# Redesigning an antibody against an ABM domain, one step at a time

The target is an ABM domain-containing protein from Rikenellaceae, a member of a family named for antibiotic biosynthesis monooxygenases. The binder is an antibody Fv, made of a heavy and a light variable domain.

Target sequence: MITIVARNVIREGKQEDFLKAVQPLIEASRAECGNVFYDLYEDVADSRAFCFIERWADEEAVAAHNASPHFRAWTAAKAEFVEAGTVARYRQR

Starting design: VH: EVQLQQSGAELVKAGASVKLSCPASGLDIIFHGIHWVKQRPEQGLEWIGRIKAIIDKTKFDPKFQGKATITADTSSNTAYLQLSSLTSEDTAVYYCARMASLYFDYWGQGTTLTVSS VL: DIQMTQSSSSFSVSLGDRVTITCKATEDIIELAAWYQQKPGSAPRLLISGVYRLQTGVPSRFSGSGSGKDYTLSITSLQTEDVATYYCQQSLDSPTTFGGGTKLEIK

The predicted pose of the binder on its target:
Amino acid sequence: MITIVARNVIREGKQEDFLKAVQPLIEASRAECGNVFYDLYEDVADSRAFCFIERWADEEAVAAHNASPHFRAWTAAKAEFVEAGTVARYRQR
Amino acid sequence: EVQLQQSGAELVKAGASVKLSCPASGLDIIFHGIHWVKQRPEQGLEWIGRIKAIIDKTKFDPKFQGKATITADTSSNTAYLQLSSLTSEDTAVYYCARMASLYFDYWGQGTTLTVSS
Amino acid sequence: DIQMTQSSSSFSVSLGDRVTITCKATEDIIELAAWYQQKPGSAPRLLISGVYRLQTGVPSRFSGSGSGKDYTLSITSLQTEDVATYYCQQSLDSPTTFGGGTKLEIK
């Protein structure tokens, strides 16, 4: 099991458009073979800060996700919405 | 509408090989994991393996290593299960199924394989 | 490999009964379980995913529960169309594995 935490700081004024743009990504990712969950969170104090928390069965599930058309479409569009971001990968202890 | 329309029943001699097909419609198999499940008469369900065509990777239950080969033809949107060195223990119904998340939400109707001596 | 055990291979039941089918894993599967229904001559049908999530078109008389190693499928007010074999599945670890099945039979 691999957990991914993807933090995104959204460009000022782009939050609504960001939320619309990522809905297809979320829906398609949740249907992928090997996705445990794929959820978006907003920071309780910073309206521009969002976090994807994802869990995948194995490395091959992550590789297939990264190769998917919905992830590639998001990656191509990401610069329009995201000012800054980090991605961290975890295994459960 | 998602459909996995498996090939028809097969009667094959022991020692031979067989290739079962799983044409898909309503989904693109390059983006969906296609799994194969064996069910012997009066027995439960046994996962064989799967293919992730987008990364060209297969995974198998170790019990089927060397017995089963799983392939996909993305141009015809069809997954295949090949079984080699057939014995009477290979007589079963074989299902292809789509895994969404971690669970099989669409199943083919099954292909009955009978292995004769 | 994680083994899934359904302690009863069959139950004799009456229409309208509450039926509980149990499944035990050899390890904690952290609620990564599902239930399938199979009628003779047909493919299995996903009823419940993630212990609790009823699939579209599955009657509300079906419900799931459990945690850790122990999982249950419950049917309230059994109907004639519920006569089938039921399988549990774990999806924590490869290979994914199924219980041996529990067949419901009308008395």

Everything said here about structure and binding comes from computational prediction; nothing has been measured.

The site combines different kinds of surface. Helical residues Ala61, Ala63, Ala64, Ala67 and Pro69 offer a small, greasy patch. Acidic Asp58 and Glu60 lie beside it, and a loop running from Glu32 through Cys33 and Gly34 to Asn35 exposes backbone that can hydrogen bond. Arg30, Arg55, Met1 and Gln92 complete the surroundings.

In the starting model, the heavy chain does most of the work. Ile54 and Ile55 cover the alanines, Arg50 and Lys59 pair with the acids, and Ser101 and Leu102 meet the loop. Residues are numbered sequentially along each chain, not by an antibody scheme. Each step below is compared with the baseline, meaning the best design at that point.

## Step 1: heavy S101K / light I30E

This step places a lysine in CDR-H3 of the heavy chain and a glutamate in CDR-L1 of the light chain. The modelled interaction gets stronger, and the pair becomes the new baseline. Heavy Ser101 bonds through its backbone to target Glu32 and Gly34, and through its side chain to the backbone of Asn35. Lys101 keeps the backbone pairing, and its longer side chain also reaches Asn35 and Arg30. Light Ile30 has no steady partner, whereas Glu30 forms a salt bridge with target Arg55 and a hydrogen bond with Gln92. Opposite charges probably help there, but the two substitutions are not separated.

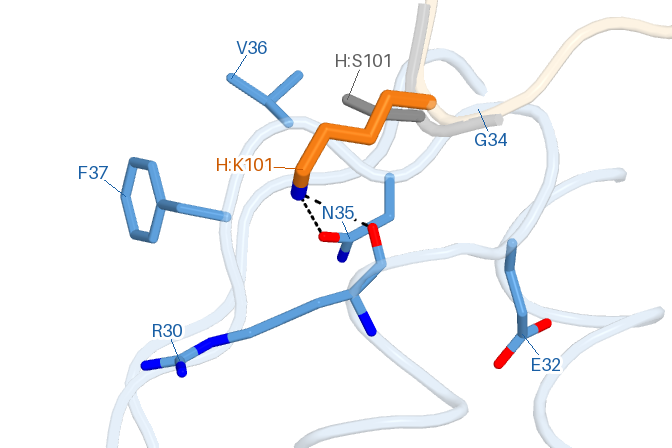
Heavy S101K, with the old side chain in gray, the new one in orange and target residues including Arg30, Glu32, Gly34 and Asn35 in blue. Here and below, any dashes link polar atoms that lie close in one sampled model; the discussion ignores those that don't recur across predictions.

## Step 2: heavy R50H

Here the arginine at heavy position 50, in CDR-H2, becomes histidine. The change is computed to be unfavorable, and the baseline stays. Arg50 forms salt bridges with target Asp58 and Glu60 and lies against Glu60. His50 keeps only a hydrogen bond to Glu60. A likely reason is the loss of a long, reliably positive side chain facing two acids. Heavy Lys52 also loses its hydrogen bond to the backbone of Cys33.

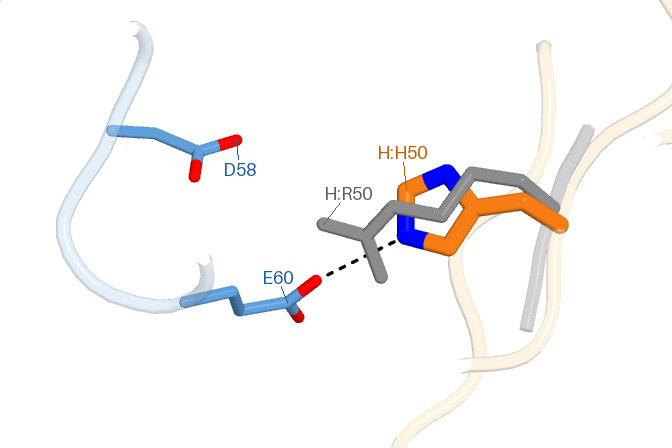
Heavy R50H beside target Asp58 and Glu60.

## Step 3: light S91R / light L92R

Two neighboring CDR-L3 residues in the light chain both become arginine. The variant is expected to be a far weaker binder, so it is set aside. Light Leu92 packs against target Met1, while Ser91 only grazes it. As arginines, both make no more than slight contact with Met1, and Arg91 also brushes Ala57. The pair probably gives up a greasy contact without finding a partner for its added charge, though the model cannot say which arginine costs more.

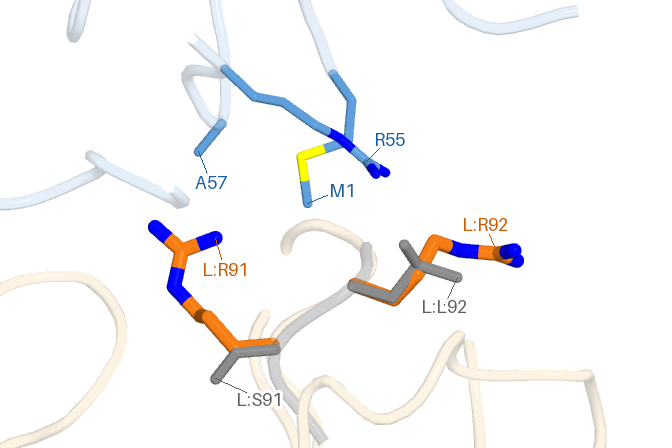
Light L92R and S91R, with target Met1, Arg55 and Ala57.

## Step 4: heavy L102Y

Heavy Leu102, near the tip of CDR-H3, becomes tyrosine. The modelled interaction gets much weaker, and the baseline is unchanged. Leu102 rests on target Gly34. The prediction does not settle on a trustworthy placement for Tyr102, so there are no new contacts to read. The bulkier, more polar side chain may suit this spot poorly, but that is only an inference.

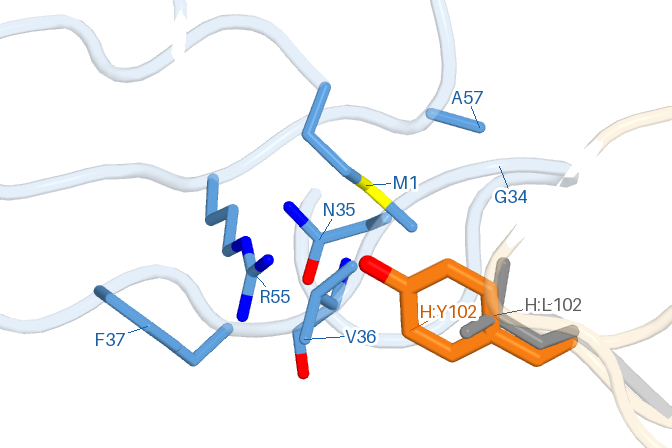
Heavy L102Y laid onto the earlier design's pose, with target residues including Gly34, Asn35 and Val36.

## Step 5: heavy K52G / heavy I54A

This step trims two CDR-H2 side chains, leaving glycine at heavy 52 and alanine at heavy 54. It is computed to be strongly unfavorable and is not carried forward. Lys52 packs on target Cys33 and hydrogen bonds to its backbone, while Ile54 covers Ala64 and Ala67. With both cut back, the interface is no longer predicted with confidence. Lost side-chain contact is the plausible cause, with the blame shared between the two positions.

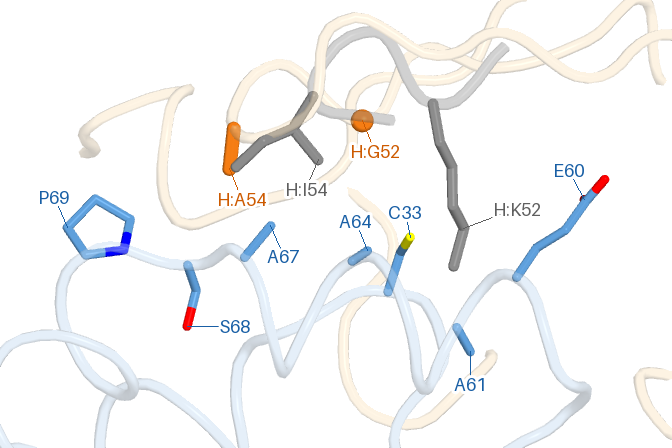
Heavy I54A and K52G, with target residues including Cys33, Glu60, Ala64 and Ala67.

## Step 6: heavy R50H / heavy L102H

Histidine now replaces both heavy Arg50 and heavy Leu102. The double variant is expected to be a much weaker binder, and the baseline holds. It gives up the charge pairing with target Asp58 and Glu60 as well as the greasy contact with Gly34. Neither histidine has a reliable modelled position. Step 2 shows R50H alone to be unfavorable by a smaller margin, so L102H probably adds to the damage.

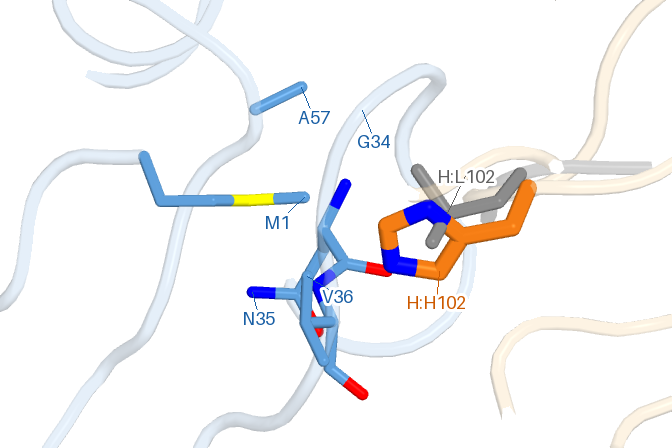
Heavy L102H laid onto the earlier design's pose, with target Met1, Gly34, Asn35, Val36 and Ala57.

## Step 7: heavy L102F

Phenylalanine takes the place of heavy Leu102 in CDR-H3. The modelled interaction weakens greatly, and the baseline stays. Yet Phe102 touches more of the target than leucine does, reaching Gly34, Asn35, Val36 and Ala57, and heavy Lys101 gains a hydrogen bond to the backbone of Asn35. Elsewhere, Arg50 loses its salt bridge with Asp58, and Lys52 its bond to the backbone of Cys33. The larger ring may disturb its surroundings, but the contacts do not fully explain so large a drop.

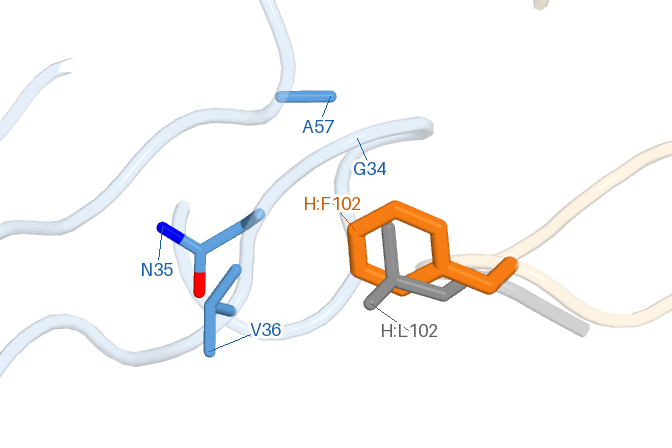
Heavy L102F, with target Gly34, Asn35, Val36 and Ala57.

## Step 8: heavy K59N

Heavy Lys59, toward the end of CDR-H2, becomes asparagine. This is predicted to be a weaker binder, and the baseline remains. Lys59 forms a salt bridge with target Asp58; the shorter, neutral Asn59 has only a faint contact with Glu60. Losing a positive charge beside acidic residues is the simplest explanation. The bond from heavy Lys52 to the backbone of Cys33 disappears as well.

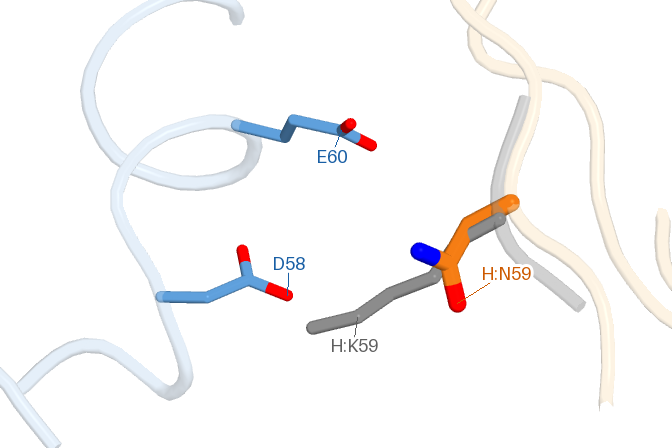
Heavy K59N, with target Asp58 and Glu60.

## Step 9: heavy I54Y / heavy K101Y

Two tyrosines enter the heavy chain, one in CDR-H2 and one in CDR-H3. The combination is computed to be highly unfavorable, and neither is kept. Ile54 packs on target Ala64 and Ala67, while Lys101 bonds to the Glu32–Asn35 loop and reaches Arg30. No dependable arrangement emerges for either tyrosine. Replacing lysine removes a charge, and replacing isoleucine adds bulk over small alanines, but the result cannot be divided between them.

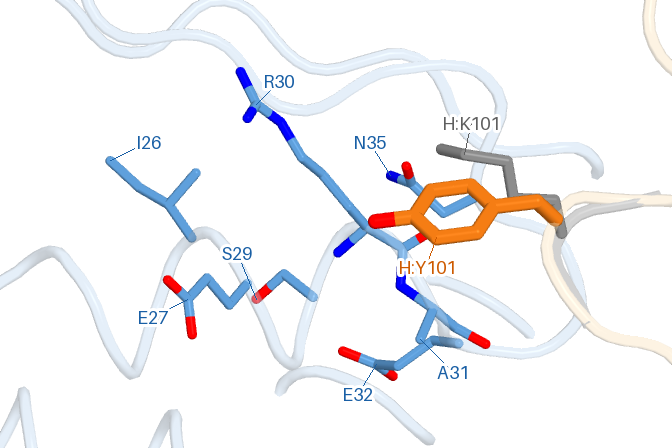
Heavy K101Y laid onto the earlier design's pose, with target residues including Arg30, Ala31, Glu32 and Asn35.

## Step 10: heavy I55V / light L92V

Both substitutions shorten a greasy side chain, one in CDR-H2 and one in CDR-L3. The modelled interaction gets weaker, and the baseline is retained. Heavy Ile55 packs on target Glu60 and Ala63; Val55 sits on Ala63 and Ala64 instead. Light Leu92 packs on Met1, which Val92 hardly reaches. Heavy Lys52 gains contact with Glu60, evidently without making up the difference. Reduced hydrophobic reach is a reasonable explanation, with the shares unknown.

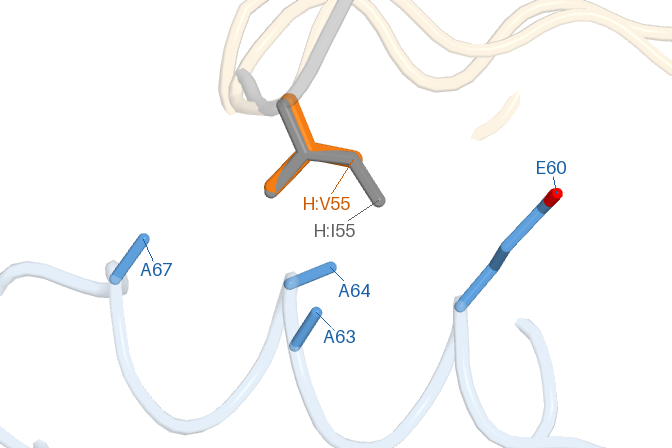
Heavy I55V, with target Glu60, Ala63, Ala64 and Ala67.

## Step 11: heavy G33Y

Heavy Gly33 in CDR-H1 becomes tyrosine. The variant is expected to bind far more weakly, and the baseline does not move. Gly33 makes only slight contact with target Cys33, and the model offers no convincing position for Tyr33. A large side chain where there was none may simply lack room.

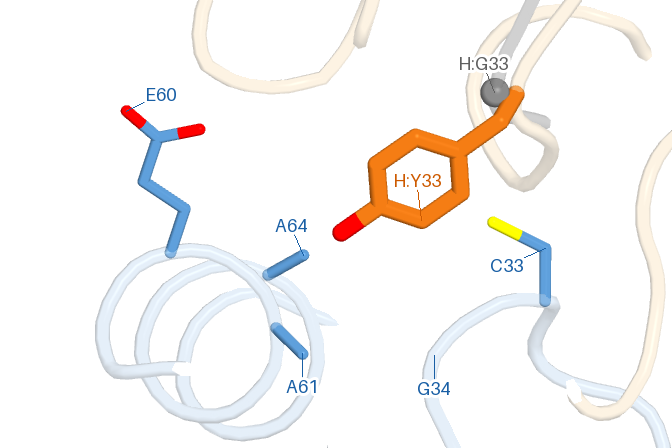
Heavy G33Y, with target Cys33, Gly34, Glu60, Ala61 and Ala64.

## Step 12: heavy F31L / heavy A100K

Leucine replaces phenylalanine in CDR-H1, and lysine replaces alanine in CDR-H3. Together they are computed to be favorable, and both join the baseline. Heavy Leu31 keeps the packing on target Pro69 that Phe31 provides. Ala100 only skims Ala31 and Glu32, whereas Lys100 lies properly against Ala31. The longer side chain probably adds useful contact, but the gain belongs to the pair.

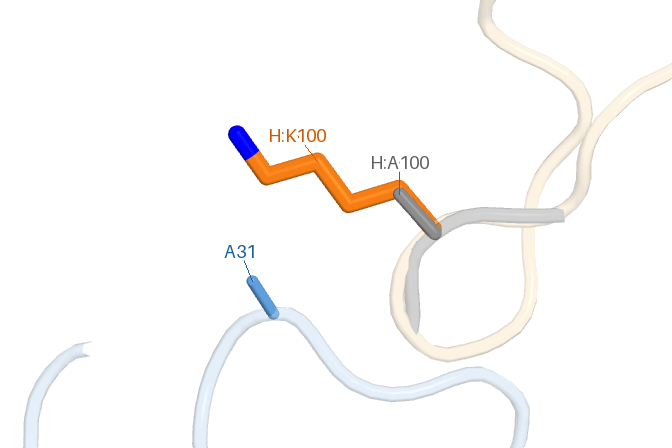
Heavy A100K beside target Ala31.

## Step 13: heavy L31V / heavy K100W

The same two positions change again, to valine and tryptophan. The modelled interaction becomes much weaker, and the baseline keeps Leu31 and Lys100. Those residues pack on target Pro69 and Ala31 respectively; neither replacement is placed with confidence. Valine is shorter and tryptophan far bulkier, either of which could matter, and the step does not tell them apart.

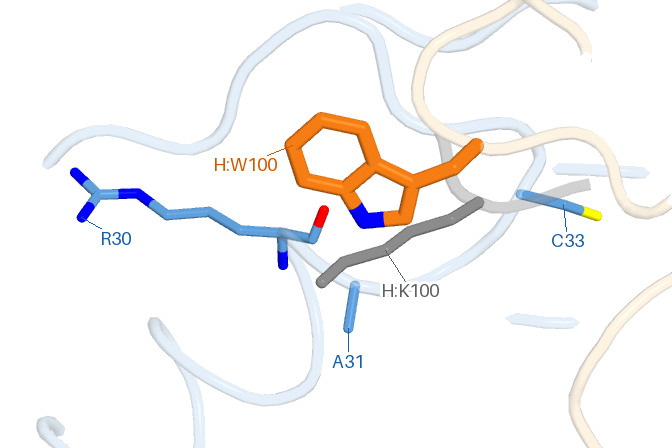
Heavy K100W, with target Arg30, Ala31 and Cys33.

## Step 14: heavy K52Y / heavy K100A

Tyrosine enters CDR-H2 at heavy 52, while heavy 100 returns to alanine. The predicted binding is about level with the baseline, which stays in place. Tyr52 keeps Lys52's packing on target Cys33 and its hydrogen bond to that residue's backbone, then spreads over Glu60, Ala61 and Ala64. Ala100 gives up the firm contact with Ala31. A gain at one position may offset a loss at the other.

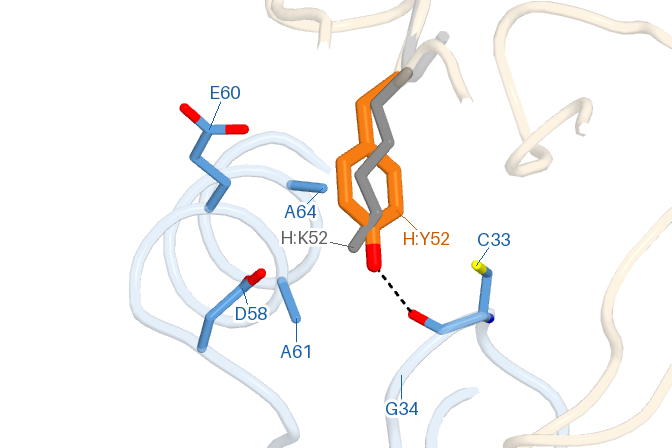
Heavy K52Y, with target residues including Cys33, Glu60, Ala61 and Ala64.

## Step 15: light E30Q / light L32M

Both substitutions fall in CDR-L1 of the light chain. The modelled interaction is essentially unchanged, and the baseline stands. Light Glu30 has a salt bridge with target Arg55; neutral Gln30 has a hydrogen bond to Gln92 instead. Leu32 makes only glancing contact with Met1 and Val36, while Met32 packs on both. Added greasy contact may compensate for the lost charge pairing.

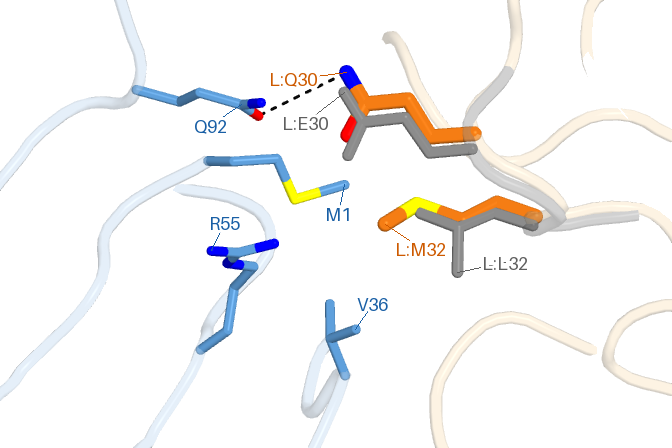
Light L32M and E30Q, with target Met1, Val36, Arg55 and Gln92.

## Step 16: heavy K52F

Phenylalanine replaces heavy Lys52 in CDR-H2, with nothing else altered. It is expected to be a stronger binder and becomes the baseline. Lys52 packs on target Cys33 and hydrogen bonds to its backbone. Phe52 loses that bond but covers Cys33, Glu60, Ala61 and Ala64. The broader aromatic contact appears to be worth more than the bond.

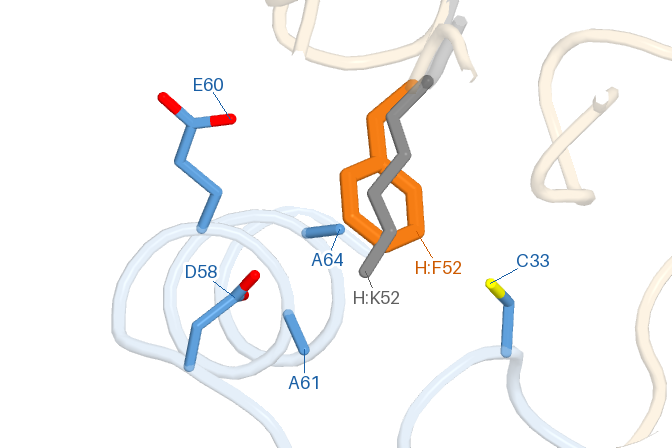
Heavy K52F, with target Cys33, Asp58, Glu60, Ala61 and Ala64.

## The final design

The last baseline is the best design overall, and is predicted to bind far more strongly than the start. It carries heavy F31L, K52F, A100K and S101K, with light I30E.

Final design: VH: EVQLQQSGAELVKAGASVKLSCPASGLDIILHGIHWVKQRPEQGLEWIGRIFAIIDKTKFDPKFQGKATITADTSSNTAYLQLSSLTSEDTAVYYCARMKKLYFDYWGQGTTLTVSS VL: DIQMTQSSSSFSVSLGDRVTITCKATEDIEELAAWYQQKPGSAPRLLISGVYRLQTGVPSRFSGSGSGKDYTLSITSLQTEDVATYYCQQSLDSPTTFGGGTKLEIK

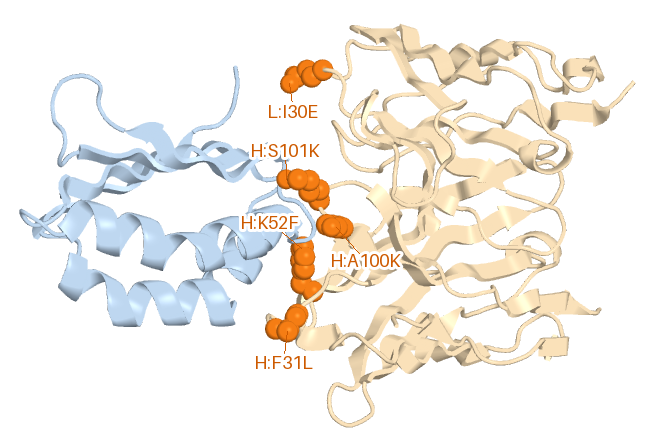
The whole final complex, with the target in pale blue, the binder in pale orange and the side chains that differ from the start as orange spheres.

## What this target wants from a binder

The predictions favor a heavy chain that matches greasy to greasy and positive to acidic. At heavy 52, a flat aromatic side chain suits the surface formed by Cys33, Ala61 and Ala64; phenylalanine has the clearest support because it was tested alone. Heavy Ile54 and Ile55 belong over the alanines, though the evidence against replacing them comes only from paired substitutions.

Heavy Arg50 and Lys59 should stay long and positive to face Asp58 and Glu60, since the single changes to histidine and asparagine are both computed to be unfavorable. Lysine at heavy 101 suits the Glu32–Asn35 loop, and lysine at heavy 100 with leucine at heavy 31 also looks helpful, but these gains arrived in pairs.

Heavy 102 favors leucine: tyrosine and phenylalanine each weaken the modelled interaction greatly, and histidine fares badly alongside R50H. Heavy Gly33 should not become tyrosine. On the light chain, Leu92 seems best left to cover Met1, while position 30 appears to tolerate either glutamate or glutamine, at least when the latter comes with Met32.

The broad caution is that more contact does not guarantee a better prediction. Phe52 and Phe102 both touch more of the target than the residues they replace, yet only Phe52 is expected to help.